Reshaping an antibody against a DUF2767 family protein

The surface covered by the antibody in this study was a mostly helical patch on a DUF2767 family protein from Enterobacterales. Its helices mixed hydrophobic side chains with polar and charged ones, and the flanking loops were rich in acidic residues.

The target sequence was: MKIDVGLNDNLYDEACRLTGMCCLTMARDGEEINRAQLTVELMRLLGTCIEQVGQCPSPLLFAIEELNAGPDADAGDDGS

The starting antibody Fv was: VH: QVQLVQSGAEVKKPGASVKVSCKAFGYTNKYYLIHWVRQAPGQGLEWVGWIDLRLRIRRYAQKFQGRVTMTRDTSISTAYMELSRLRSDDTAVYYCARSIFGDIHDRNDYWGQGTMVTVSS VL: DIQMTQSPSSVSASVGDRVTIACQASQSVGNSLNWYQQRPGKAPQLLIYKGSNLYSGVPSRFSGSGSGTDFTLTINSLQPEDFATYYCQQIYDFLVTFGGGTKLEIK

Predicted structure:
């Protein structure tokens, strides 16, 4: 039996799962949860995946890009 | 293999802006950050910020917030740093340097040659 | 901001000597600490990453140790090409601070 190939096409759900996992881990460790810190945690996970597997998981890239999309995503400390 | 090439030296008057470029050769599809680090004559290294060449993320040192803008043009693998409202103490060599995603503890393995920016009356 | 205090600011030594350079962070940076060598007129070059890992092509006489807040760069059996300025760098949470530098001079 072949595992459903649709799992790879469900980028949004997997990105949400990874983001949620990072949020829960940060909460457990007593860290403040905000866009900037969550982006850092997702970037750390991305780095680990690239080091171990040699390529970037598409859901992780999607999560980072979605979290930082739109005008207000950069507003805190970004001059652009 | 990997090479970072920066734009040439600039001489500016106080109050002006400067835009320095850093073109990456060898790896255009890798996941890495371009950092900007400056060094005033006879002084140590000072981090300005970084920008990702692929993702829409960037960070600036607090000291430069409001005066620095980092941008990129992914089609030519080039990062830019623009510093506005220049003053004489912005005189420095400005380096670009990359760090690699793939490690939770980044490092700057490749550096550009540096761009001298002189701010004088 | 994490402050990085590097000591000494300068040191005089002879070829063959052992030199130790210290770097202290104002708060823990785990092992997110790198060391760089800078020769006059040149860009910095990476020596040690993650506190203790020797970068490719760097001679084995260089070593790094420490974690948390206290880090050390050691150069065993100095060579003429080692006379340069050395910087530590923390990169915890992708926010970067350099130490003030240590100039290593020929005695």
């Amino acid at each position: 039996m072949k595992i459903d190939v649709g799992l790879n096409d469900n980028l949004y759900d997997e990105a949400c799962r990874l983001t949620g996992m990072c949020c829960l881990t940060m909460a457990r460790d007593g860290e403040e949860i905000n866009r900037a810190q969550l982006t850092v945690e997702l970037m750390r996970l991305l780095g680990t995946c690239i080091e171990q597997v040699g390529q970037c998981p598409s859901p992780l890239l999607f999560a980072i890009e979605e979290l930082n999309a739109g005008p207000d995503a950069d507003a805190g400390d970004d001059g652009s | 293999q990997v090479q970072l090439v920066q734009s040439g030296a600039e001489v500016k008057k106080p109050g002006a802006s400067v835009k320095v470029s850093c073109k990456a050769f060898g790896y255009t599809n890798k996941y890495y950050l371009i950092h900007w680090v400056r060094q005033a004559p006879g002084q140590g290294l000072e981090w300005v910020g970084w920008i990702d060449l692929r993702l829409r993320i960037r960070r600036y040192a607090q000291k430069f917030q409001g005066r620095v803008t980092m941008t990129r043009d992914t089609s030519i693998s080039t990062a830019y740093m623009e510093l506005s409202r220049l003053r004489s103490d912005d005189t420095a060599v400005y380096y670009c340097a990359r760090s690699i995603f793939g490690d939770i503890h980044d490092r700057n393995d490749y550096w550009g040659q540096g761009t001298m920016v002189t701010v004088s009356s | 901001d994490i402050q990085m205090t590097q000591s000494p600011s300068s040191v005089s030594a002879s070829v063959g000597d052992r030199v130790t350079i210290a770097c202290q962070a104002s708060q823990s940076v785990g092992n997110s600490l790198n060391w760089y060598q800078q020769r006059p007129g040149k860009a910095p070059q990476l020596l040690i990453y993650k506190g203790s890992n020797l970068y490719s092509g760097v001679p084995s006489r260089f070593s790094g140790s420490g974690s948390g807040t206290d880090f050390t760069l050691t150069i065993n059996s100095l060579q003429p090409e080692d006379f340069a300025t050395y910087y530590c760098q923390q990169i915890y949470d992708f926010l970067v601070t350099f130490g003030g530098g240590t100039k290593l001079e020929i005695k």

All structures and outcomes here were computed rather than measured, and real binding may differ. Antibody residues carry the prefix H: for the heavy chain or L: for the light chain, while target residues have none. Numbering is sequential along each chain. In each round, a script made substitutions in the best design so far, called the incumbent, and the variant was compared with it.

Round 1 paired H:W50→Y with H:R58→D in CDR-H2, and predicted affinity fell. The substitutions shrank an aromatic ring and reversed a charge. Neither the starting antibody nor the variant could be placed reliably on the target, so no contact explained the loss.

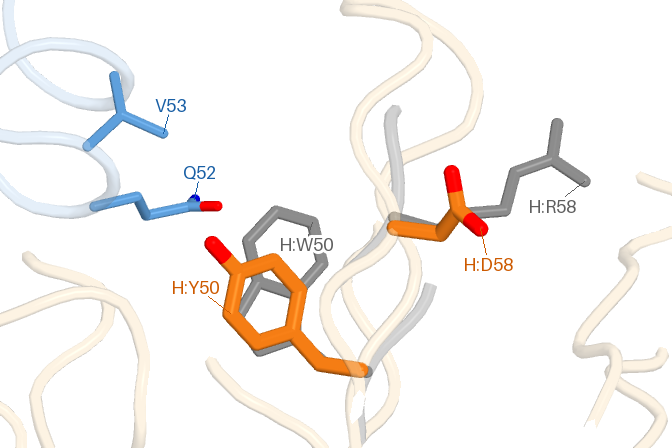
H:R58→D and H:W50→Y near Q52 and V53, with the old binder laid onto the new pose, old side chains in gray, new ones in orange and target residues in blue. Each close-up shows one of several predicted models, with close polar atoms joined by dashes; the discussion ignores those that don't recur across predictions.

Round 2 combined H:Y31→I, H:W50→F, H:L55→H and L:D93→L for a predicted loss. These changes spanned CDR-H1, CDR-H2 and CDR-L3, but the binding mode remained uncertain and offered no explanation. The starting antibody stayed the incumbent.

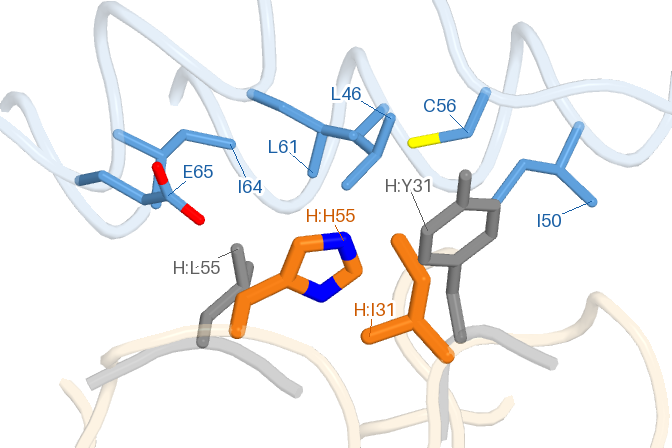
H:L55→H and H:Y31→I with target residues L46, I50, C56, L61, I64 and E65.

In round 3, H:D52→F, H:D103→Y, L:G30→R and L:S32→Y brought a predicted gain, and all were carried forward. A credible pose now emerged. H:F52 in CDR-H2 lay against the hydrophobic M43 and L46, while H:Y103 in CDR-H3 grazed E51. In CDR-L1, L:R30 formed a salt bridge with E31 and L:Y32 rested on R44. Trading a carboxylate for a ring beside nonpolar residues plausibly helped, as did the charge pairing, but no substitution was tested alone.

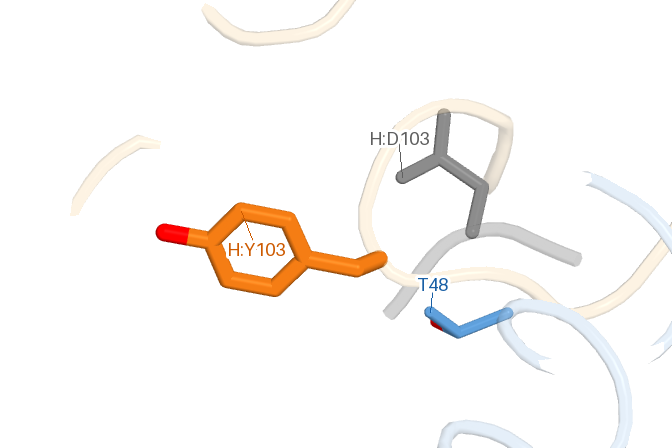
H:D103→Y near target T48, with the old binder laid onto the new pose.

Round 4 tried H:L55→K and L:D93→N, which lowered predicted affinity. H:L55 had nestled against L61, I64 and E65, whereas L:D93 had only brushed Q37 and V40. The variant had no dependable pose. Lysine may have been a poor match for the hydrophobic L61 and I64, despite the acidic E65 nearby.

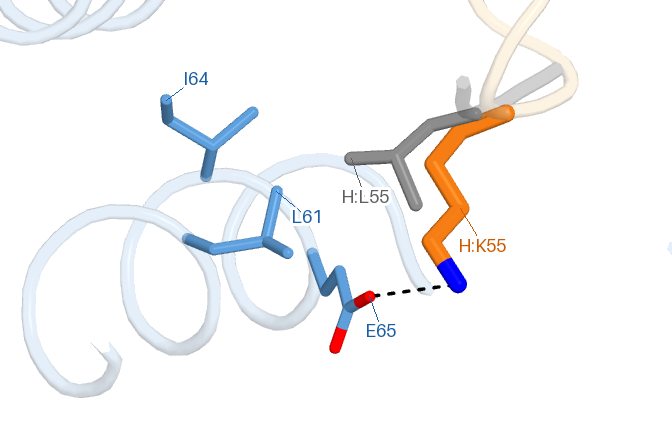
H:L55→K beside target L61, I64 and E65.

With H:H105→K and L:R30→Y in round 5, predicted affinity fell sharply. H:H105 in CDR-H3 had made only glancing contact with E51, but L:R30 had paired with E31, a salt bridge that tyrosine cannot form. Losing that charge was a possible cause, though the variant's placement was too uncertain to tell.

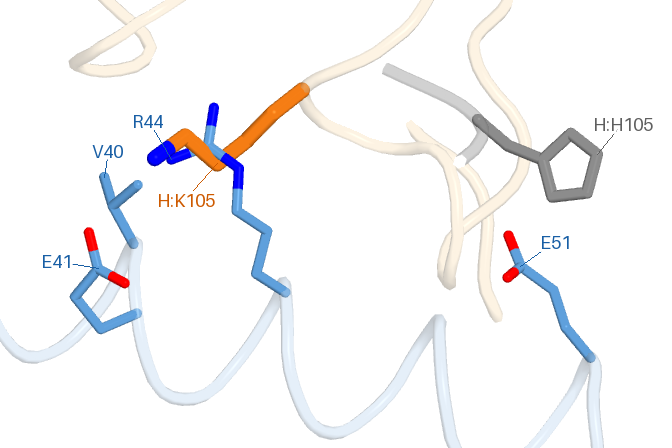
H:H105→K near V40, E41, R44 and E51, with the variant laid onto the earlier design's pose.

Round 6 introduced H:I57→P, H:F101→P, L:R30→K and L:Y32→W, leaving predicted affinity about level and the incumbent in place. H:P57 kept the contact with N68 and added T39 and I64. H:P101 still met M43, with a backbone hydrogen bond replacing the packing against G47. L:K30 paired with D29 as well as E31, and L:W32 covered R44 as tyrosine had. The light chain substitutions preserved a positive charge and an aromatic face, which may explain why they were tolerated.

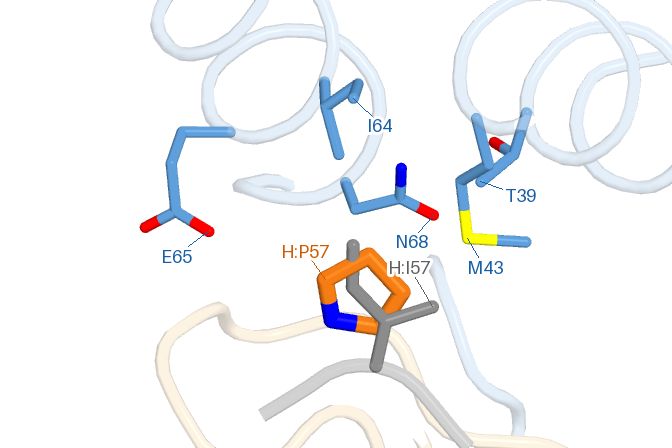
H:I57→P among target residues T39, M43, I64, E65 and N68.

Round 7 made H:I57→V and H:I104→D. Predicted affinity rose, and this variant became the incumbent. Valine touched N68 just as isoleucine had, and neither residue at H:104 held a lasting target contact, so local contacts did not explain the gain. Next door, however, H:Y103 acquired a hydrogen bond to E41 and settled against R44, suggesting an indirect effect on how CDR-H3 sat.

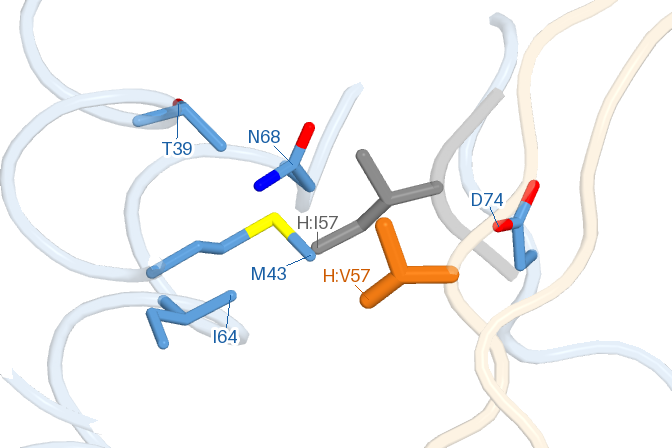
H:I57→V with target residues T39, M43, I64, N68 and D74.

In round 8, H:Y103→I, L:R30→G, L:Y32→S and L:I91→L produced a large predicted loss. H:I103 leaned on E51 instead of engaging E41 and R44. The substituted light chain residues all disengaged, giving up the E31 salt bridge, the ring against R44 and a backbone hydrogen bond to R44. The antibody shifted, and a new salt bridge from L:D93 to R44 apparently could not compensate.

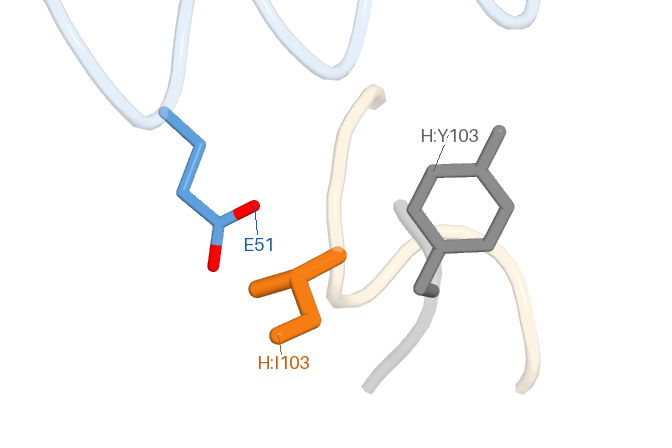
H:Y103→I near target E51, with the old binder laid onto the new pose.

Round 9 tested H:I51→Y, H:R54→Y, H:H105→N and H:D106→H, and predicted affinity dropped steeply. In the incumbent, H:I51 had no persistent contact, H:R54 lay against L61, H:H105 hydrogen-bonded to E51 and H:D106 formed a salt bridge with R44. The variant could not be positioned with confidence. Removing the acidic partner of R44 was one plausible cost among several.

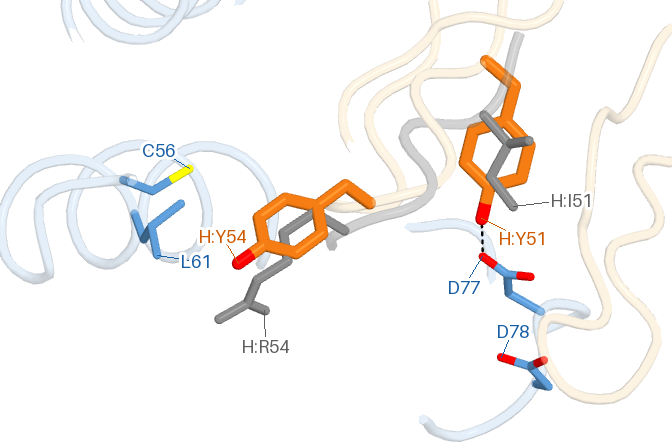
H:R54→Y and H:I51→Y with target residues C56, L61, D77 and D78.

Round 10 brought H:R54→N, H:F101→T, H:Y103→D and L:R30→Q, and the result was a predicted loss. H:N54 let go of L61, and H:T101 reached only M43 where phenylalanine had also covered L46 and G47. H:D103 lost the E41 hydrogen bond and scarcely reached R44, while L:Q30 lost E31. The smaller side chains seemed to leave the surface less well covered, and H:D104 now sat near the like-charged E51.

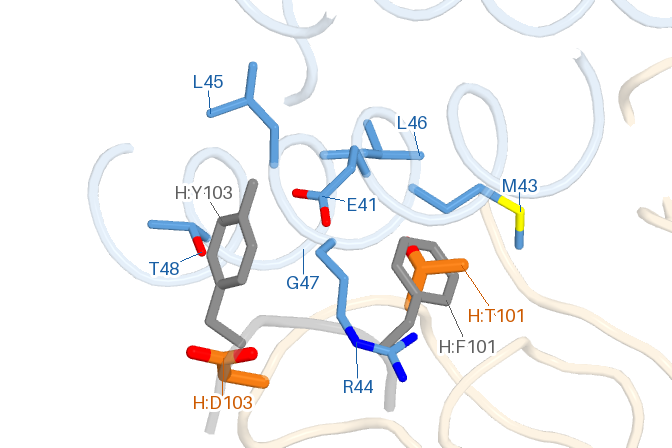
H:F101→T and H:Y103→D beside target E41 and the stretch from M43 to T48.

In round 11, H:V57→I, H:Y103→D, H:H105→R and L:Y32→S sent predicted affinity far down. H:I57 met I64 instead of N68, and H:R105 only skimmed R44, G47, T48 and E51, without histidine's hydrogen bond to E51. The substitutions also stripped tyrosine rings from R44 and put H:D103 close to E51. Lost packing and repulsion between carboxylates probably both contributed.

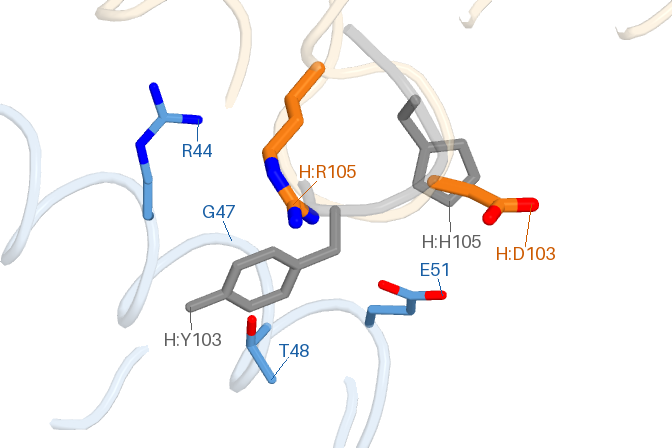
H:Y103→D and H:H105→R near R44, G47, T48 and E51, with the old binder laid onto the new pose.

Round 12 paired H:R58→H with H:Y103→K, for a predicted loss. Histidine gave up the salt bridge between H:R58 and D74, and the framework residue H:R72 lost its own with D78. H:K103 merely brushed T48, abandoning E41 and R44. A flexible cation was probably a poor substitute for a ring lying against arginine.

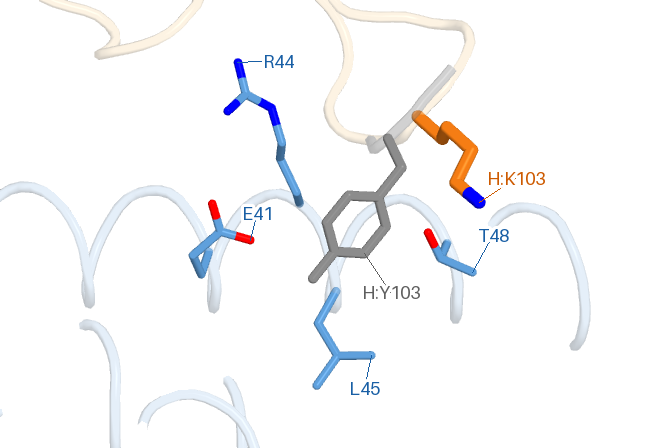
H:Y103→K with target residues E41, R44, L45 and T48.

After H:R58→E and H:F101→H in round 13, predicted affinity fell a long way. H:E58 stayed against D74, turning a salt bridge into a meeting of negative charges. H:H101 lost phenylalanine's hold on M43, L46 and G47, suggesting that a polar ring suited this nonpolar patch poorly.

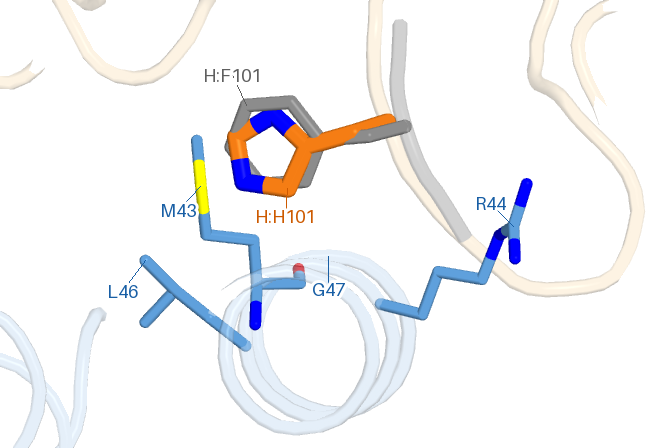
H:F101→H beside target M43, R44, L46 and G47.

Round 14 combined H:V57→I, H:S99→G, H:H105→R and L:I91→L, yielding a predicted gain and a new incumbent. Where histidine had hydrogen-bonded to E51, H:R105 formed a salt bridge and also bonded to the backbone of G47. H:I57 retained N68, L:L91 retained the backbone hydrogen bond to R44, and H:99 still made no stable contact. Elsewhere, H:Y103 extended to L45 and T48 and L:R30 paired with D29, although H:L33 left M43 and H:R72 left D78. Arginine's reach and charge may have helped, but it had also appeared in round 11, so any benefit probably depended on context, such as keeping H:Y103 and L:Y32.

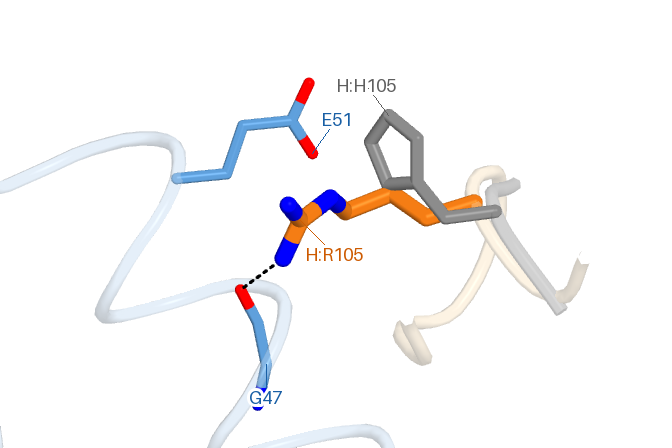
H:H105→R with target residues G47 and E51.

In round 15, H:D106→W and L:Y92→Q gave a large predicted loss. Tryptophan still touched R44 but could not replace the salt bridge. In CDR-L3, L:Q92 kept the backbone hydrogen bond to R44 while shedding tyrosine's packing and hydrogen bonds with E31 and Q37. L:R30 also came close to R44, so the target arginine had exchanged an acidic partner for a potentially repulsive neighbor.

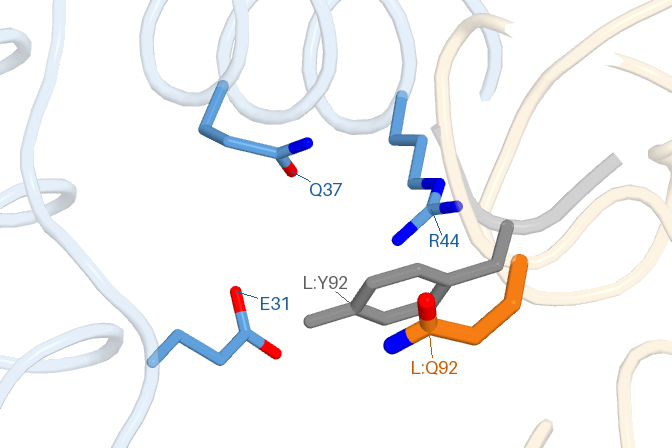
L:Y92→Q beside target E31, Q37 and R44.

Round 16 tried H:L55→Y and H:Y103→L, and predicted affinity fell heavily. H:Y55 kept L61 but lost I64 and E65. H:L103 only grazed R44 and E51, in place of tyrosine's network with E41, R44, L45 and T48. The pose moved, and H:F52 came off M43 and L46. Extra bulk at H:55, the missing ring at H:103, or both could have displaced it.

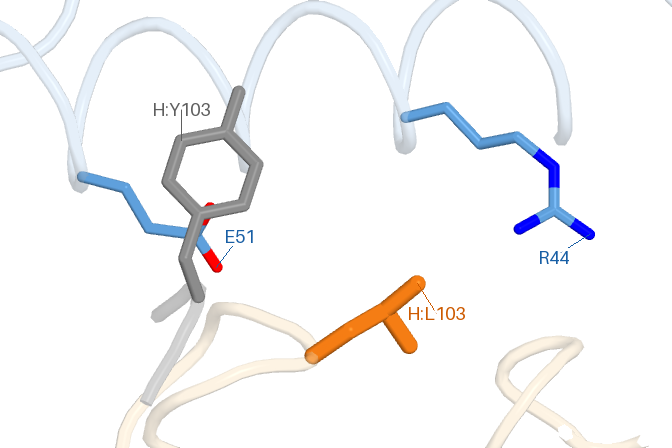
H:Y103→L near R44 and E51, with the old binder laid onto the new pose.

Round 17 made H:I51→V, H:L55→F, H:R59→L and H:Y103→F, with a steep predicted loss. H:I51 had been only marginally in touch with D77, but H:R59 had hydrogen-bonded to N68 and H:Y103 to E41. Their nonpolar replacements could not make such side-chain bonds. Without a trustworthy pose for the variant, that explanation remained tentative.

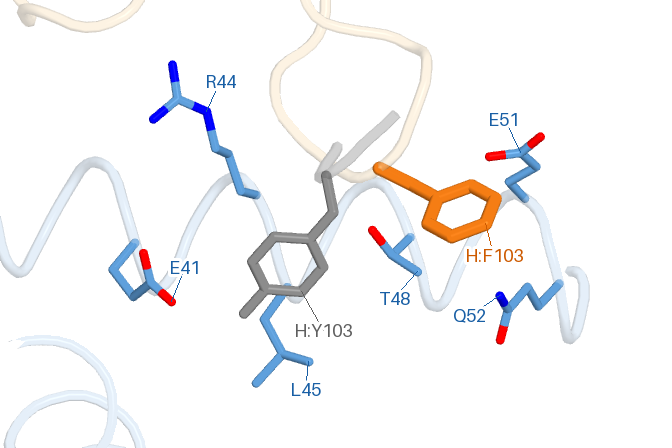
H:Y103→F near E41, R44, L45, T48, E51 and Q52, with the variant laid onto the earlier design's pose.

In round 18, H:L55→F and H:G102→L greatly reduced predicted affinity. H:L55 had fitted against L61, I64 and E65, and H:G102 had lain just within reach of R44, G47 and T48. Both substitutions added bulk close to the helical surface and may have crowded it, though no reliable pose was available to show this.

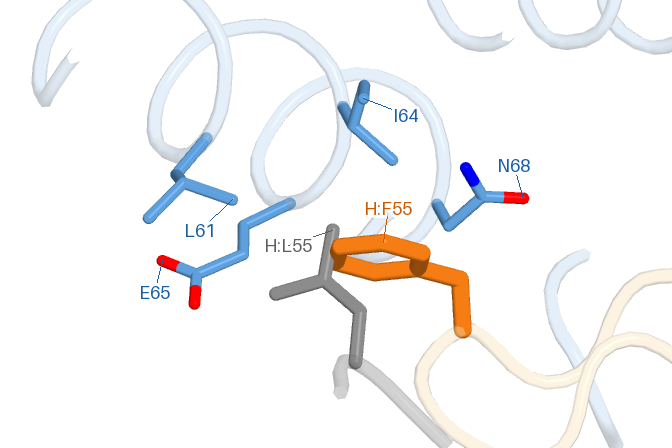
H:L55→F with target residues L61, I64, E65 and N68.

The best design overall came from round 14, with a large predicted gain over the start and a confidently modelled interface. It carried H:D52→F, H:S99→G, H:D103→Y, H:I104→D, H:H105→R, L:G30→R, L:S32→Y and L:I91→L, while H:57 had returned to its original isoleucine.

Its sequence was: VH: QVQLVQSGAEVKKPGASVKVSCKAFGYTNKYYLIHWVRQAPGQGLEWVGWIFLRLRIRRYAQKFQGRVTMTRDTSISTAYMELSRLRSDDTAVYYCARGIFGYDRDRNDYWGQGTMVTVSS VL: DIQMTQSPSSVSASVGDRVTIACQASQSVRNYLNWYQQRPGKAPQLLIYKGSNLYSGVPSRFSGSGSGTDFTLTINSLQPEDFATYYCQQLYDFLVTFGGGTKLEIK

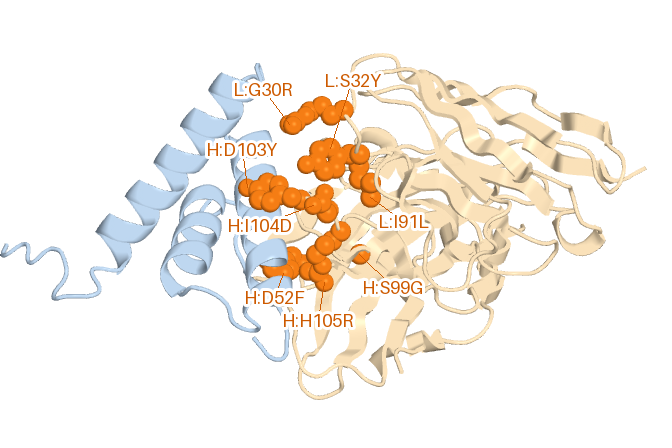
The whole final complex, with the target in pale blue, the binder in pale orange and side chains that differ from the start as orange spheres.

The predictions favored a binder that surrounded R44, with an aspartate at H:106 to pair with its charge and aromatic rings at H:103, L:32 and L:94 to lie against it. Tyrosine appeared to suit H:103 and L:92 because it combined packing with hydrogen bonds, to E41 and E31 respectively. The hydrophobic surface around M43 and L46 was covered by H:Y31, H:W50, H:F52 and H:F101, although proline was tolerated at H:101 in one combination. Leucine at H:55 fitted L61 and I64.

Around this core, the predictions favored positive charges facing the target's acids: arginine or lysine at L:30 for D29 and E31, arginine at H:58 for the loop bearing D74 and D77, and arginine at H:105 for E51 when the nearby tyrosines were present. They disfavored replacing H:Y103 or H:D106, removing the charge at L:30 or H:58, placing polar residues at H:101, and putting aromatic or charged residues at H:55. Because substitutions always came in groups, these preferences were inferences from recurring patterns and modelled contacts.